Interviewer: The target is an Asp23 family protein from Pseudonocardia, or possibly one domain of it: MNDIDVTDMNDTDIPVPPESGSCADTTHQAAAAVAAAVRACPLVAGLHPGDRDHTRTDHPDRDPVLGVRLDAGTVVVGVVGYHPTRVEDLARAVRRAVRGLHPDADVTVCVEDMLPTGPEPQ

The starting design is a 66-residue minibinder: PPEMVKLKRRGKVLEIPANWDVIATIEKRKDGKIMRIYLNSKGNIIAYFLYDPKTDETEAHWVLRQ

The two are predicted to dock like this:
Amino acid sequence: MNDIDVTDMNDTDIPVPPESGSCADTTHQAAAAVAAAVRACPLVAGLHPGDRDHTRTDHPDRDPVLGVRLDAGTVVVGVVGYHPTRVEDLARAVRRAVRGLHPDADVTVCVEDMLPTGPEPQ
Amino acid sequence: PPEMVKLKRRGKVLEIPANWDVIATIEKRKDGKIMRIYLNSKGNIIAYFLYDPKTDETEAHWVLRQ
């Protein structure tokens, strides 16, 4: 009389997960880093995806990065500024923040909205 | 060529060189329309957006091109 050794291993065929580090993951992480750098600018009130341009970086499993799109060597950033403000100062701050991460990037700055810094004048 | 900034309001776009000395501000007109104004260092209006809250329409206007 032979005892049968039961292997408990035949119900544990774990599917091999898809290889991680896809283009979507890398692009989303890069966009998130840009967004964080731009948010750190004192002249930037926030990021903005634009009314129609969908300035954003999507990911199948993560929240989209709003206000940043990465297009083959170009970084498009949509921001909310303050008023009154010098447009040159705002644009320079955003470009510096992006170029701190991507020194050779072509940066497109879109000023989508502006918030007051104090009581509305008049 | 100078780097450009896109100034956007409700689907309208004005592009200016990033190195222009321009102050952005907002003003409410007596007729209730809202202006988003771009002024040079002399206080002259270069361009503006005009929003009409009654119609939800926005216009973009150049005043002084440089």

How does it sit?

Designer: The binder's first strand pairs with the target's strand at Val109 and Val111. Binder Val22 and Ala24 make backbone hydrogen bonds to target Val87 and Thr85, and nonpolar side chains gather around that valine. Binder Glu3, Lys8, Arg9, Asp21 and Arg36 add salt bridges. All structures and binding effects here are computed estimates that experiments would have to confirm.

Interviewer: What does p.Ala18Val do in the binder?

Designer: The calculation has no real preference. This loop alanine only grazes a target helix, while valine rests against its Glu88, Ala91 and Arg92. Binder Val5 also gains contacts, but binder Arg9 loses its salt bridge, so the changes may cancel. Alanine stays.

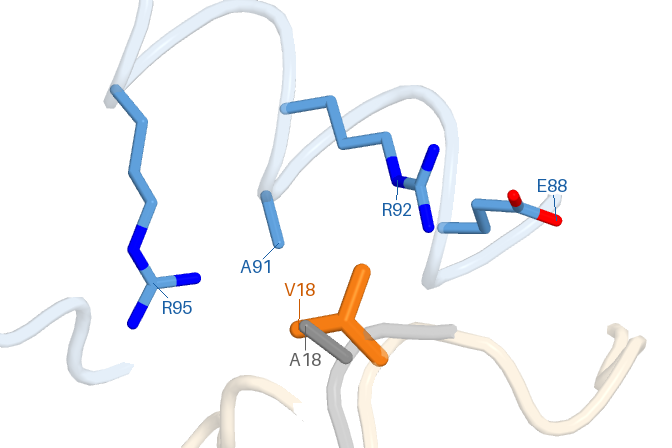
The p.Ala18Val site near target Glu88, Ala91, Arg92 and Arg95, with the old side chain gray, the new one orange and target residues blue. Only one of the repeated predictions is pictured each time, with dashes for its possible hydrogen bonds; the text goes by what most predictions agree on, which may be fewer bonds.

Interviewer: And p.Lys8Trp, in the first strand?

Designer: It is strongly disfavored by the calculation. Lysine lies across target Cys110 and Glu112, forms a salt bridge with the latter and pairs its backbone with target Val111. With tryptophan, no reliable binding arrangement emerges. A bulky, neutral ring probably cannot replace that slender, charged chain.

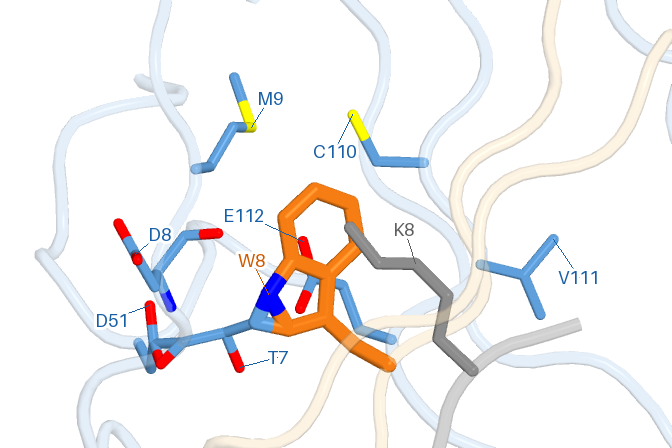
The p.Lys8Trp site, with target residues including Cys110, Val111 and Glu112.

Interviewer: How about p.Glu27Pro, in the third strand?

Designer: The calculation is indifferent. Neither residue holds a lasting contact with the target. Binder Lys28 newly touches target Gln122, without evident benefit, and glutamate remains.

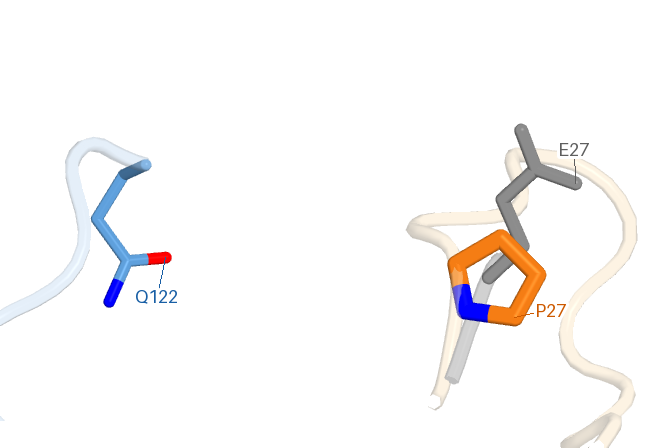
The p.Glu27Pro site and target Gln122.

Interviewer: What comes of p.Arg9Tyr, in the first strand?

Designer: This one is favored by the calculation and becomes the best design so far. Arginine forms a salt bridge with target Asp113, whereas tyrosine merely brushes target Asp51. Those contacts don't explain the gain, though tyrosine's general liking for strands may help.

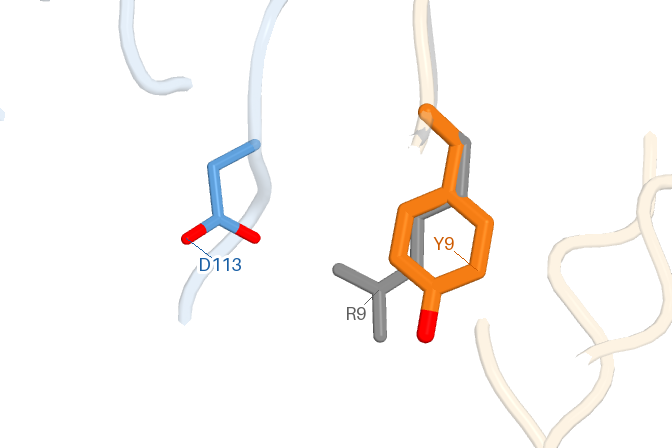
The p.Arg9Tyr site and target Asp113.

Interviewer: With Tyr9 in place, what about p.Ala24Ser?

Designer: The calculation heavily disfavors it. Both residues bond to target Thr85 through the third strand's backbone, but serine gives up alanine's packing against target Met114. Binder Ile26 loses that methionine too. A polar hydroxyl seems ill suited to this nonpolar spot.

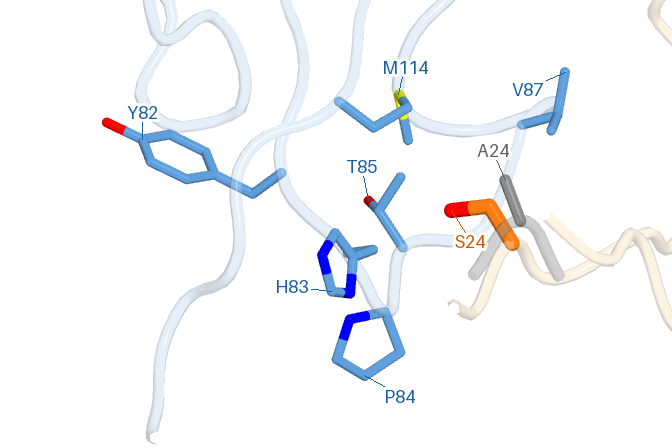
The p.Ala24Ser site, with target residues including Thr85, Val87 and Met114.

Interviewer: And p.Arg36Lys, in the fourth strand?

Designer: Also strongly disfavored. Arginine leans on target Asp113 and Met114 and makes a salt bridge with the aspartate. Lysine keeps the bridge and the methionine contact but no longer packs against Asp113, and binder Ile26 slips off Met114. Positive charge alone is apparently not enough.

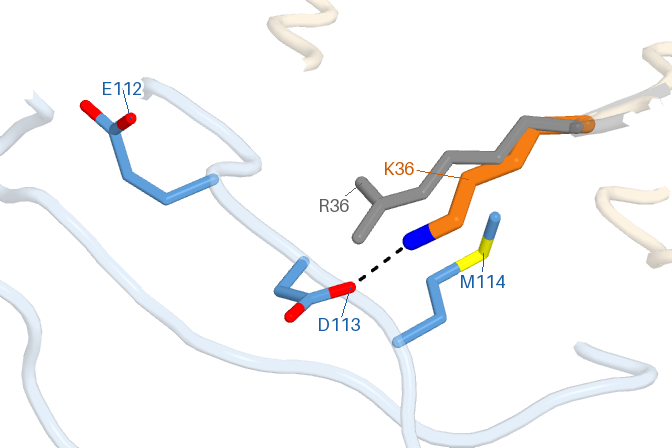
The p.Arg36Lys site beside target Glu112, Asp113 and Met114.

Interviewer: Back in the first strand, how does p.Val5Ile fare?

Designer: It is disfavored by a wide margin. Valine sits against target Val87, and isoleucine keeps that contact while reaching target Ala91. The contacts show no obvious cost, but the extra carbon may crowd the paired strands.

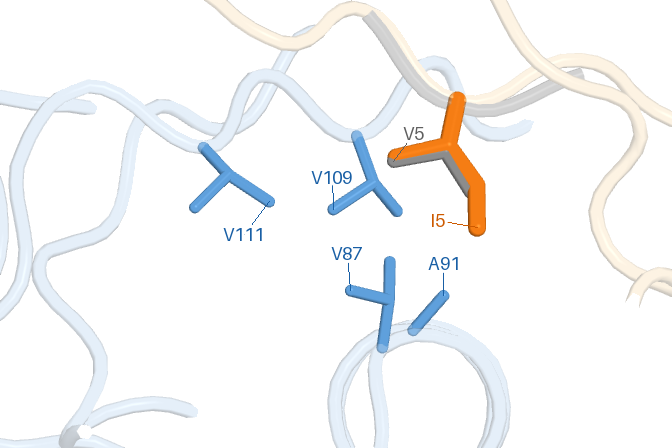
The p.Val5Ile site among target Val87, Ala91, Val109 and Val111.

Interviewer: What happens with p.Asp21Ile?

Designer: The calculation sharply disfavors it. This loop aspartate forms a salt bridge with target Arg86, and with isoleucine the binder's placement becomes uncertain. Losing the charge pair plausibly unsettles the neighboring stretch that grips the target's backbone.

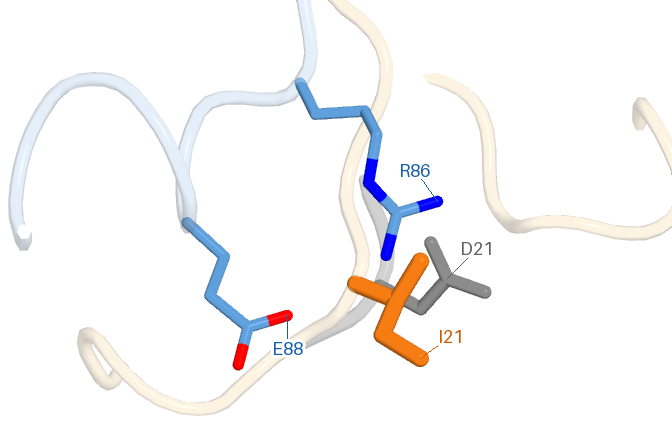
The p.Asp21Ile site near target Arg86 and Glu88.

Interviewer: And p.Gly11Lys, in the loop after the first strand?

Designer: That is disfavored. Lysine preserves glycine's backbone hydrogen bond to target Asp51 and adds packing against it, though no salt bridge. The turn may need a backbone shape that glycine adopts more easily.

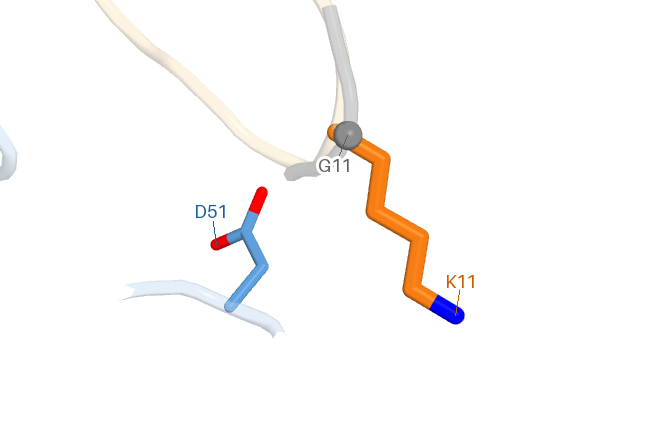
The p.Gly11Lys site and target Asp51.

Interviewer: What does p.Arg36Met give?

Designer: A design disfavored by the calculation, though less severely than with lysine. Methionine retains the contact with target Met114 but loses arginine's hold on target Asp113. Binder Thr25 gains target Pro84, while binder Ala24 loses Met114, which may be part of the cost.

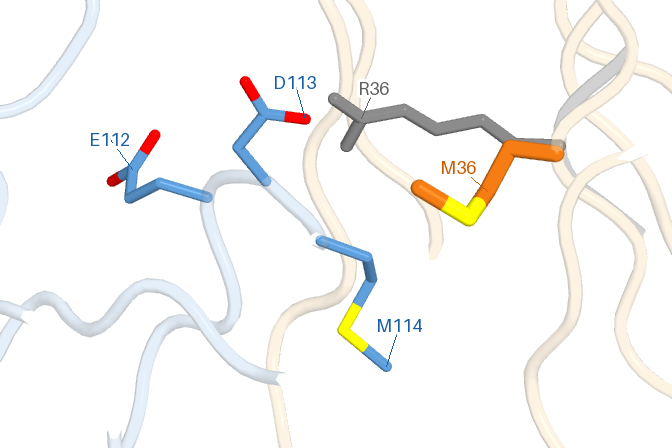
The p.Arg36Met site beside target Glu112, Asp113 and Met114.

Interviewer: How about p.Asn19Thr, in a loop?

Designer: The calculation disfavors it. Both residues only skim target Glu88, so the contacts offer no explanation. Asparagine may suit the loop's shape better than branched threonine.

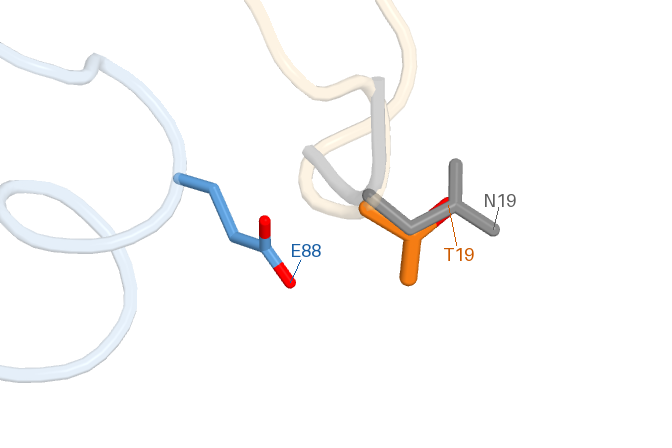
The p.Asn19Thr site and target Glu88.

Interviewer: And p.Arg36His?

Designer: It is strongly favored, and carried forward with Tyr9 as the best design so far. Histidine drops arginine's contacts with target Asp113 and stays against target Met114, while binder Thr25 gains target Pro84. Methionine does those things too, but histidine, unlike methionine or lysine, leaves both binder Ala24 and Ile26 on Met114. I infer that a compact ring fits without disturbing its neighbors.

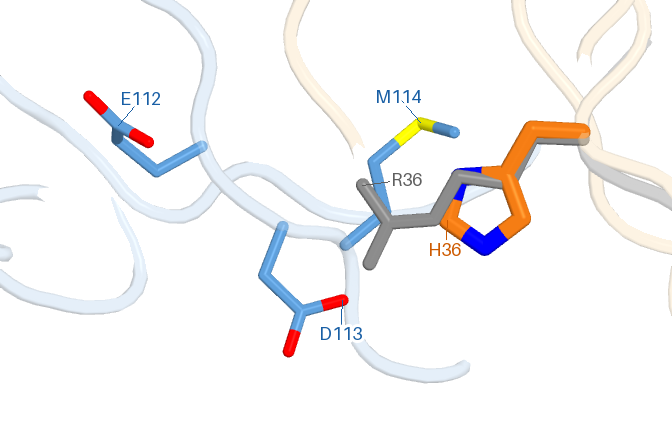
The p.Arg36His site beside target Glu112, Asp113 and Met114.

Interviewer: Along the same strand, what of p.Leu39Arg?

Designer: This substitution is disfavored by the calculation. Neither side chain steadily engages the target, so the interface doesn't account for it. Leucine may support the binder's own fold.

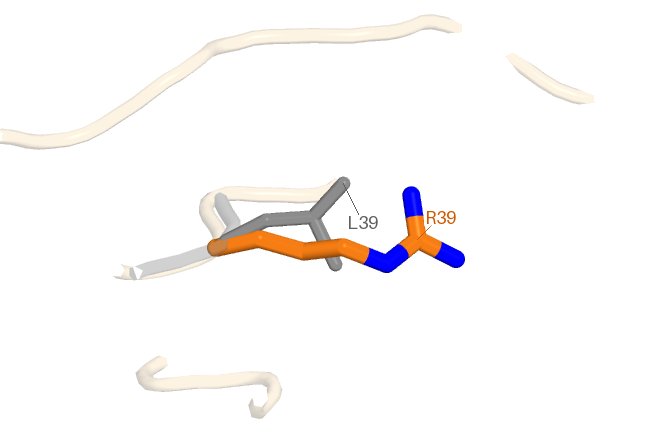
The p.Leu39Arg site, with no target residue close enough to draw.

Interviewer: Near the amino terminus, what does p.Glu3Gln do?

Designer: It is neither favored nor disfavored. Glutamate forms salt bridges with target Arg95 and Arg99, while glutamine still lies against Arg95 and hydrogen bonds to it. Binder Met4 loses a backbone bond to Arg95, and binder Arg10 gains one to target Asp51. The charge looks dispensable, but glutamate stays.

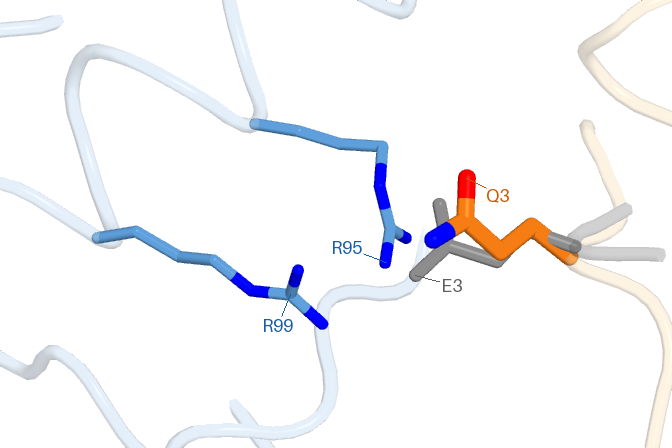
The p.Glu3Gln site facing target Arg95 and Arg99.

Interviewer: And p.Val5Ala?

Designer: The calculation strongly disfavors it. Valine's packing against target Val87 gives way to faint contact with Val87 and Val109, and binder Ile23 comes off target Arg86. Together with isoleucine's result, this suggests a space closely matched to valine.

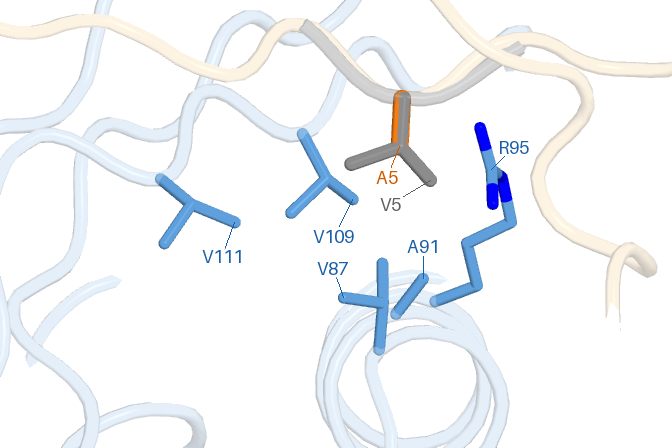
The p.Val5Ala site, with target residues including Val87, Ala91 and Val109.

Interviewer: What about p.Phe49His, in the fifth strand?

Designer: It is favored by the calculation and is kept. Neither ring has a persistent target contact, but binder Leu7 now packs against target Val87. That contact also appears in disfavored designs, so it is not a sufficient explanation. The effect may pass through the binder's fold.

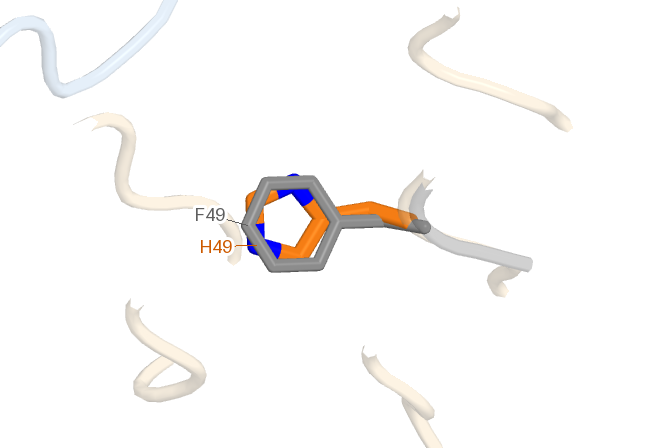
The p.Phe49His site, with no target residue near enough to show.

Interviewer: Which design is best overall?

Designer: The one with p.Arg9Tyr + p.Arg36His + p.Phe49His. It is strongly favored over the start, and its predicted interface is a confident one. Its sequence is: PPEMVKLKYRGKVLEIPANWDVIATIEKRKDGKIMHIYLNSKGNIIAYHLYDPKTDETEAHWVLRQ

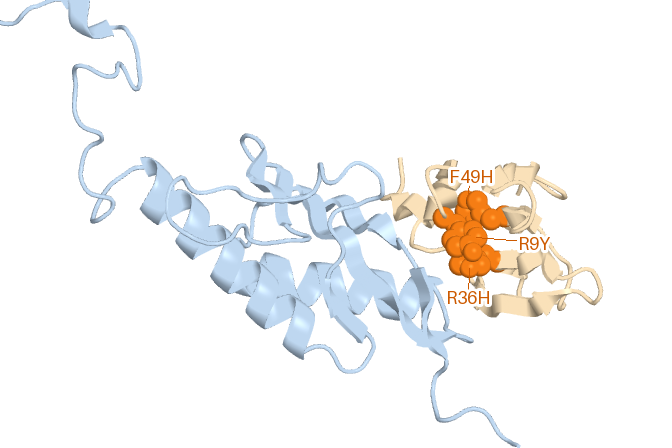
The final complex, with the target pale blue, the binder pale orange and the side chains that differ from the start as orange spheres.

Interviewer: So what does this target want from a binder?

Designer: The predictions favor backbone pairing from binder Lys6 and Lys8 to target Val109 and Val111, and from binder Val22 and Ala24 to target Val87 and Thr85. They favor well-fitted packing: binder Val5, Leu7, Ile16 and Val22 around target Val87, and binder Ala24, Ile26 and a compact His36 around target Met114.

Charge appears to matter selectively. The predictions favor keeping binder Lys8 opposite target Glu112 and binder Asp21 opposite target Arg86, while the salt bridges from binder positions 3, 9 and 36 prove replaceable. They also prefer binder Tyr9, Gly11, Asn19, Leu39 and His49. They argue against resizing Val5, making position 24 polar, putting lysine or methionine at 36, or assuming that an added contact means stronger predicted binding.